Scientist: The target is a carbohydrate-binding protein from Corynebacterium, possibly just one domain of it, and the starting design is a 64-residue minibinder.

Target: MTTIYDQIRALPDTDFRDLKTWLITEETTRRAQEPAVRAGQQEIIAGLQNEGKLPKPEFTDADHIDKIEQVPEWISPGNDKAKMFPQGAVVRVGDRVYESRVDLNSWQPGGAGVDDHIWLDITQRYTTPEPEDAEEPGTDEVTPFAPGLDVETGDIVEHQGNHYRVISPHRTASHWPPNEAHALFEKL

Starting design: NSMSEEERLEIIKEILLEGAEYMTQEELQELIAKIIKENGGISEELMSIIREAIYMYQQRQLLQ

Backbone model:
């Protein structure tokens, strides 16, 4: 009986290249985006944090810091996981303030391709106080999804052109986007 | 000689996701920067591909 490995070995080079491309671009992406995989990763991270092997956020936006100079400067963690930034950590690079949207974050804030799904620029919260309550709850307002929002049951968020209703009160997270976190969001 | 935008993005995705598996973070960051510069900017499709590569790199960090 011919094994899958025998079948792969017999492929012409062009068919093998097509299979490799499909595995990398389609199937690997589909598997990585499954909610169960993302939930398992979050559990591993939380367990390591509770064991003291990974840091919890030492400075967050909720720490009542109104002055940019009190925000700790970003220092590259290199390959040291104990120095990598957890989700919610707030750091400064020059005049800019960023919040980590992922765990194990070793990326440079503001770097090329490092968008607000990795390090969210929150500088305006620290530099110029303006009326902060421009949007009011209690209407059918649609809020763009972003990590770090405190949402309530019934709130409506927009993500990738779709609208979702929040099922349970929670603080949003980058690894629980509305299109993947079906326990937290209901697509409308 | 010309390549469709879809074909070019598929090649970029293959390069980036393979890089996420084997490169250091610094090497991957340099590759991302080079791709953005050669593309003349960043589209929503390219940003999505870059984000996927970063997420795959993050998963590798967890499993190391």
């Amino acid at each position: 009986m011919t094994t899958i490995y025998d079948q792969i070995r017999a492929l012409p080079d062009t068919d093998f290249r097509d299979l490799k491309t499909w595995l990398i671009t389609e199937e690997t992406t589909r598997r990585a985006q499954e909610p169960a995989v993302r939930a398992g990763q979050q559990e591993i991270i939380a367990g390591l944090q509770n064991e003291g092997k990974l840091p919890k956020p030492e400075f967050t936006d909720a720490d009542h810091i109104d002055k940019i100079e009190q925000v700790p400067e970003w220092i590259s963690p290199g390959n040291d996981k104990a120095k990598m930034f957890p989700q919610g950590a707030v750091v400064r690079v020059g005049d800019r303030v960023y919040e980590s949207r992922v765990d194990l974050n070793s990326w440079q804030p503001g770097g090329a391709g490092v968008d607000d799904h990795i390090w969210l620029d929150i500088t305006q919260r620290y530099t110029t106080p303006e009326p902060e309550d421009a949007e009011e709850p209690g209407t059918d307002e649609v809020t763009p999804f972003a990590p770090g929002l405190d949402v309530e049951t019934g709130d409506i968020v927009e993500h990738q052109g779709n609208h979702y209703r929040v099922i349970s009160p929670h603080r949003t997270a980058s690894h629980w986007p509305p299109n993947e976190a079906h326990a937290l969001f209901e697509k409308l | 000689n010309s390549m469709s935008e879809e074909e070019r993005l598929e090649i970029i995705k293959e390069i980036l996701l393979e890089g996420a598996e084997y490169m250091t973070q610094e090497e991957l960051q340099e590759l991302i920067a080079k791709i953005i510069k050669e593309n003349g900017g960043i589209s929503e499709e390219l940003m999505s591909i870059i984000r996927e590569a970063i997420y795959m790199y993050q998963q590798r960090q967890l499993l190391q």

How does it sit?

Colleague: The structures and binding changes here all come from computation, and none is measured. The binder's second and third helices lie against a stretch of target loops. Its Q25, L28, Q29, I32, I54 and Y57 gather around the target's W107, while its Q58 hydrogen-bonds to that tryptophan and to the backbone of D103 and L104. Binder R51 pairs with target D115, and the first helix rests against the target's helical I24 and T25.

Scientist: What does the swap I54Y do? That isoleucine, in the third helix, packs against the target's W107 and I118.

Colleague: Computed binding goes down. The tyrosine keeps both partners, reaches target V114 and hydrogen-bonds to the backbone of A112 and G113. But binder Q58 loses its bonds to W107 and L104, so the large ring may be making room at a neighbor's expense.

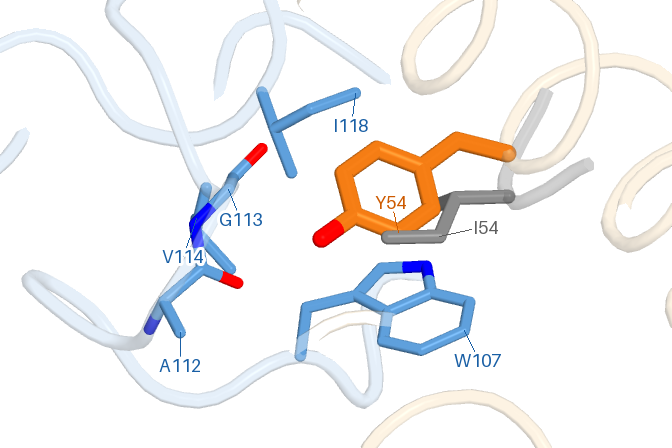
I54Y beside target W107, A112, G113, V114 and I118, with the old side chain gray, the new one orange and target residues blue. Only one of the repeated predictions is pictured each time, with dashes for its possible hydrogen bonds; the text goes by what most predictions agree on, which may be fewer bonds.

Scientist: And R51K? The arginine, also in the third helix, forms a salt bridge with target D115 and both packs against and hydrogen-bonds to H117.

Colleague: That is predicted to be very harmful, and the design has no reliable placement on the target. Lysine keeps the positive charge, so charge alone seems insufficient. Arginine's longer reach and flat, hydrogen-bonding tip may be what let it engage both partners.

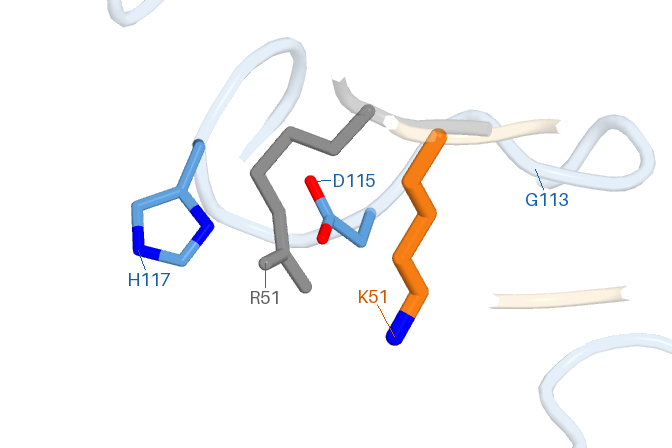
R51K with target G113, D115 and H117.

Scientist: What about I54R, replacing the isoleucine against target W107 and I118 with a long, charged chain?

Colleague: The swap lowers computed binding. Like tyrosine, arginine adds contact with target V114 and bonds to the backbone of A112 and G113. Meanwhile binder I32 comes off W107, I50 off G113 and Y55 off I118. Again, a big side chain seems to disturb the surrounding packing.

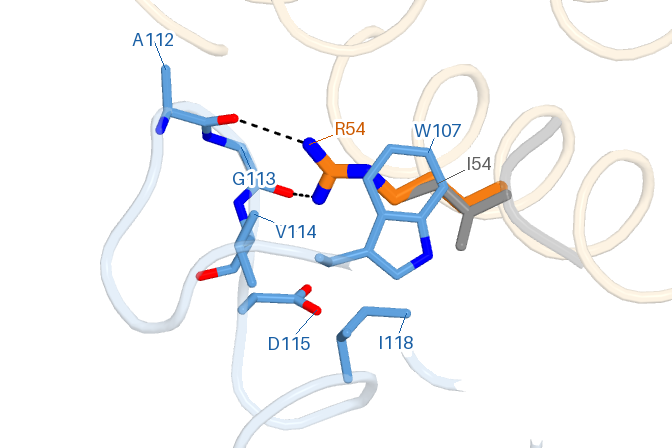
I54R among target W107, A112, G113, V114, D115 and I118.

Scientist: Suppose the arginine that meets target D115 and H117 becomes histidine, R51H.

Colleague: Computed binding goes down steeply, and no dependable binding arrangement emerges. Histidine is shorter and mostly uncharged at neutral pH, so it probably cannot replace the salt bridge. The starting sequence remains the working design.

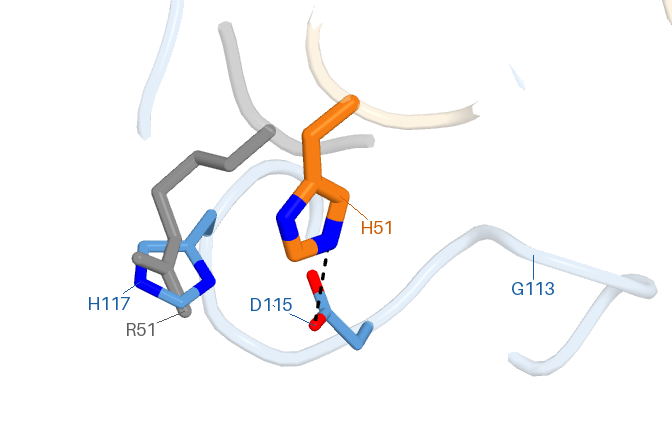
R51H with target G113, D115 and H117.

Scientist: In the second helix, binder Q25 lies against target W107. How does Q25L fare?

Colleague: It is predicted to be strongly harmful. The model cannot settle on a complex, so there are no new contacts to explain why. Simply putting a hydrophobic side chain beside the tryptophan is apparently not enough.

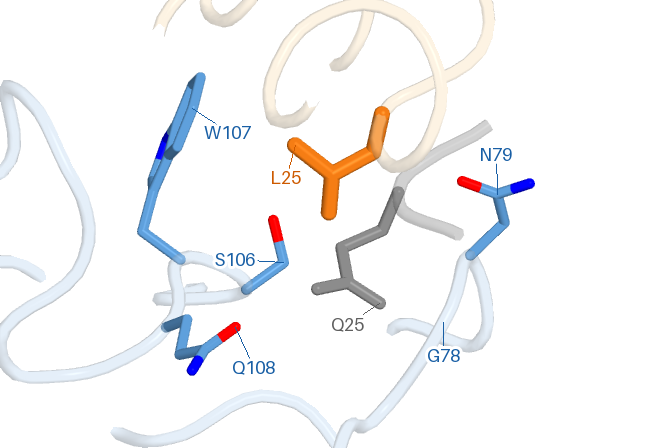
Q25L near target G78, N79, S106, W107 and Q108.

Scientist: And Q25I, at the same contact with W107?

Colleague: Computed binding goes up, and this becomes the working design. The isoleucine packs against target S106 as well as W107, and the binder shifts. Its Q29 trades a hydrogen bond to the backbone of target A112 for one to Q108, and its Q64 gains a backbone bond to target K81. Leucine and isoleucine have the same atoms, so shape is the likely difference: branching close to the backbone may suit this spot.

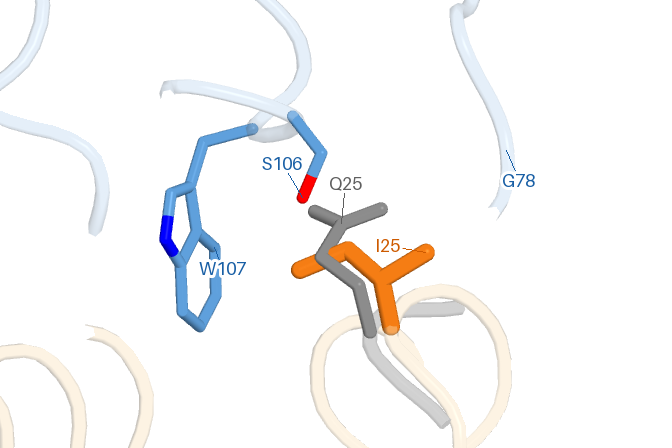
Q25I with target G78, S106 and W107, the earlier binder overlaid on the new pose.

Scientist: With I25 in place, what happens with I54V? The isoleucine still touches target W107 and I118.

Colleague: The swap is predicted to be harmless, though no gain, so I54 stays. Valine holds both contacts. Binder I50 leaves target G113, and I25 picks up target G78. The position seems to tolerate a slightly smaller side chain.

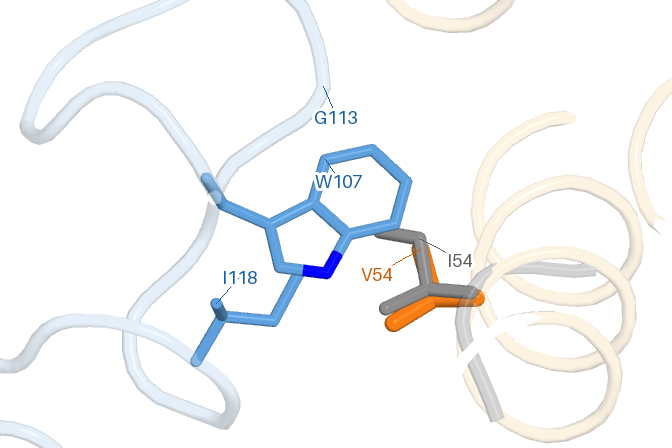
I54V with target W107, G113 and I118.

Scientist: In the working design, R51 pairs with target D115 and rests on H117. What does R51W give?

Colleague: A large drop in computed binding. The binder adopts a different pose, with the tryptophan against target Q41, Q42, I45, K81, M84 and L104. Those contacts come with the loss of the salt bridge. Taken with lysine and histidine, this suggests that arginine helps fix the binder's position.

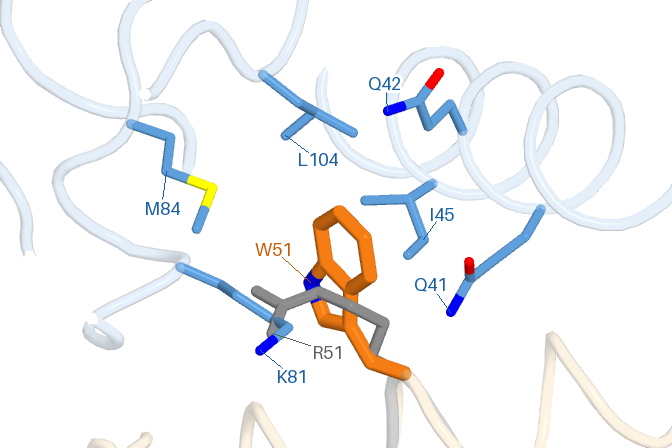
R51W with target Q41, Q42, I45, K81, M84 and L104, the earlier binder overlaid on the new pose.

Scientist: How about I25A, trimming the side chain that lies on target S106 and W107?

Colleague: Here computed binding goes down sharply. Alanine still touches both, but the binder shifts. Despite new contacts from its T24 and Q29, its I32 leaves target W107 and its I36 leaves A112. A methyl group is probably too small to keep the second helix seated as before.

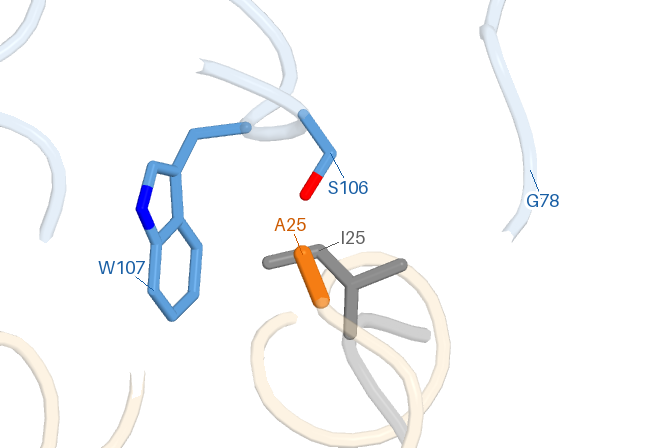
I25A with target G78, S106 and W107.

Scientist: Over in the first helix, binder L17 now leans on the target's T25. What is the effect of L17M?

Colleague: Computed binding holds about level, and the working design keeps leucine. Methionine makes the same contact, so either hydrophobic side chain appears to serve.

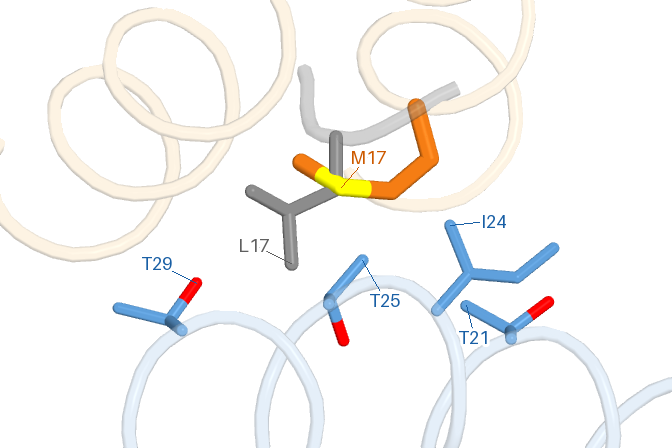
L17M beside target T21, I24, T25 and T29.

Scientist: What does I54Y do in the design carrying I25, where the isoleucine at 54 still meets target W107 and I118?

Colleague: It is predicted to be severely harmful, and this time there is no trustworthy pose. The shifted binder may leave even less room for the ring, though there are no contacts to confirm that.

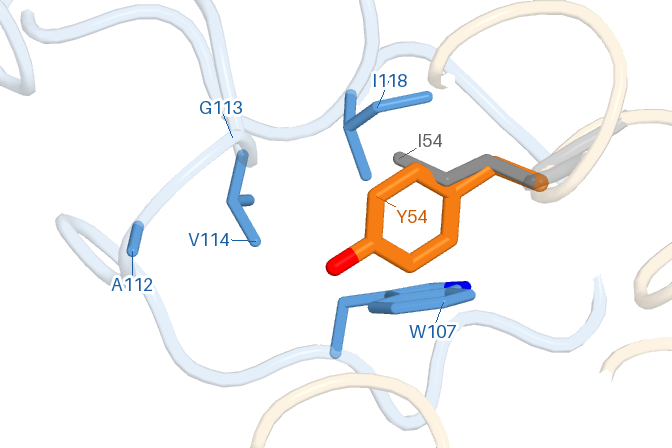
I54Y laid onto the earlier design's pose, with target W107, A112, G113, V114 and I118.

Scientist: Binder G41 sits in a loop and has no lasting contact with the target. What about G41V?

Colleague: Computed binding goes down. Valine makes no stable contact either, yet the pose shifts, so the contacts don't explain the result. Glycine permits backbone angles that valine resists, and the turn between the second and third helices may need them.

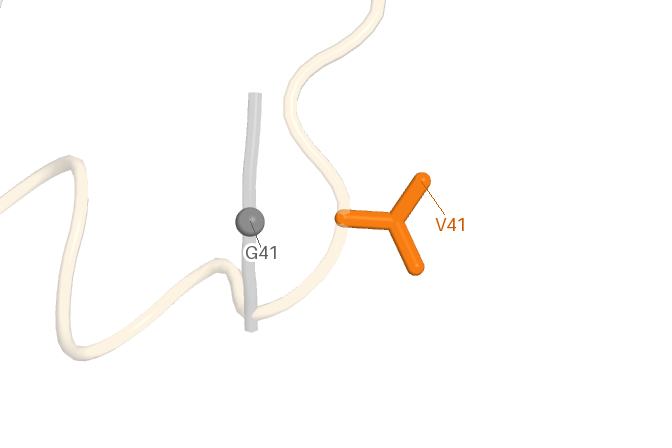
G41V with the earlier binder overlaid on the new pose and no target residue close enough to draw.

Scientist: And I54Q, putting an amide where isoleucine packs against target W107 and I118?

Colleague: This swap is predicted to be helpful, and it joins I25 in the working design. Glutamine keeps both contacts and hydrogen-bonds to the backbone of target G113. Binder Y55 gains contact with target T29, while I50 leaves G113. Tyrosine and arginine also bond to G113 in the starting background, so that bond cannot be the whole story. Glutamine probably supplies it while staying small enough to fit.

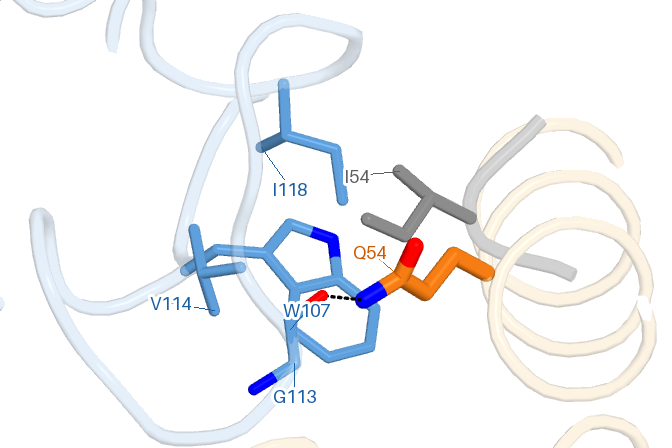
I54Q with target W107, G113, V114 and I118.

Scientist: Its neighbor Y55 now rests on the target's helical T29 and A32. How does Y55P turn out?

Colleague: Down goes computed binding. Proline has no consistent contact with the target. It also lacks the backbone NH that a helix relies on, so both lost packing and a distorted third helix could contribute.

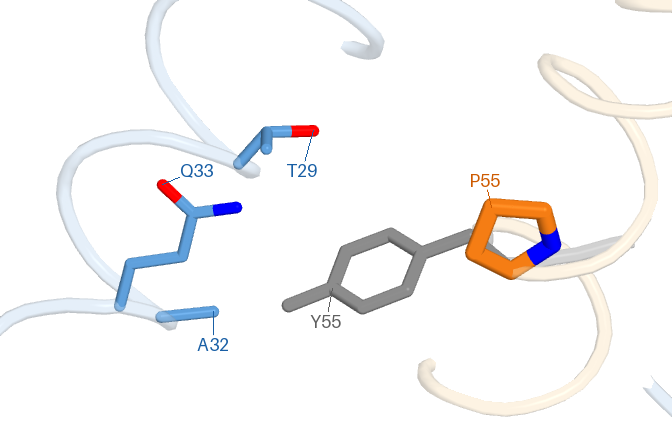
Y55P near target T29, A32 and Q33.

Scientist: Y57, in the same helix, packs against target W107. What comes of Y57F?

Colleague: It is predicted to be harmless, with no real improvement, so tyrosine stays. Phenylalanine also sits against W107, which suggests that the ring makes the contact and the hydroxyl adds little.

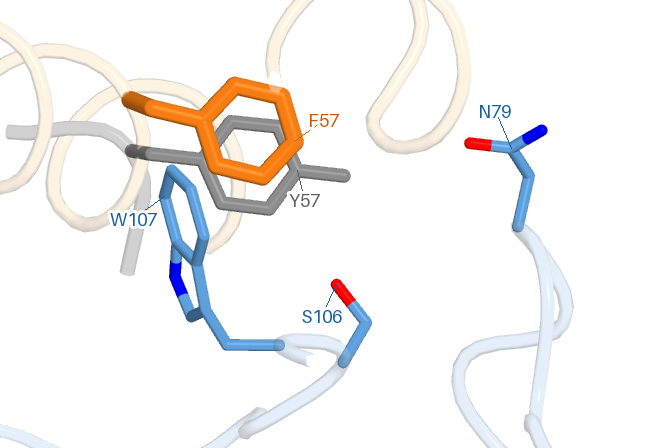
Y57F with target N79, S106 and W107.

Scientist: And M47N? That third-helix methionine only grazes target G113 and D115.

Colleague: Computed binding is essentially unchanged, and the swap is not carried forward. Asparagine just brushes D115, as suits a position at the edge of the interface. Binder E14 also loses its salt bridge with target R17, so that pair may contribute little.

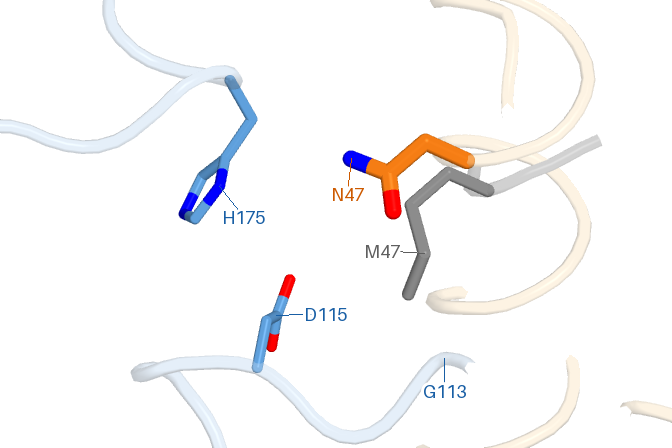
M47N near target G113 and D115.

Scientist: Which design comes out best overall?

Colleague: The one carrying Q25I/I54Q. Its predicted binding is far better than the starting design's, and its interface is modelled with confidence.

Final design: NSMSEEERLEIIKEILLEGAEYMTIEELQELIAKIIKENGGISEELMSIIREAQYMYQQRQLLQ

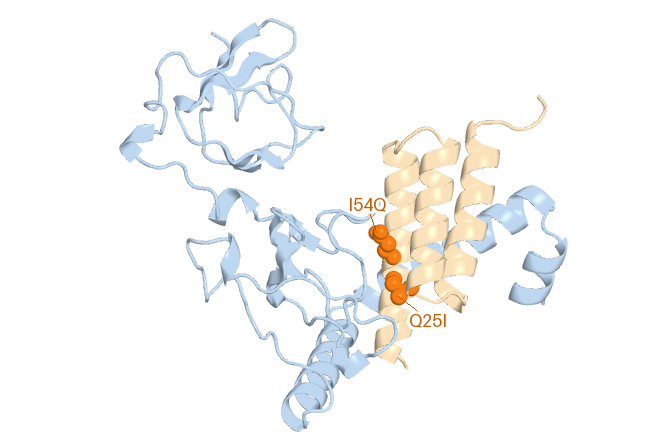
The whole final complex, with the target pale blue, the binder pale orange and the side chains changed by Q25I/I54Q as orange spheres.

Scientist: So what does this target want from a binder?

Colleague: The predictions favor a close fit around its W107, supplied by binder I25, L28, Q29, I32, Q54 and Y57. At 25 they favor isoleucine, which also meets target G78 and S106. At 54 they favor glutamine, which packs while bonding to the target's backbone, with isoleucine and valine tolerated. At 57 either tyrosine or phenylalanine serves. They strongly favor arginine at 51, facing target D115 and H117. Binder Q58 and L62 also contact the target, around L104, though no swap tests them. Binder positions 17 and 47 look more forgiving, accepting methionine and asparagine respectively.

The predictions weigh against leucine or alanine at 25, tyrosine or arginine at 54, and lysine, histidine or tryptophan at 51. They also favor keeping the binder's loop glycine at 41 over valine, and its tyrosine at 55, against the target's helix, over proline.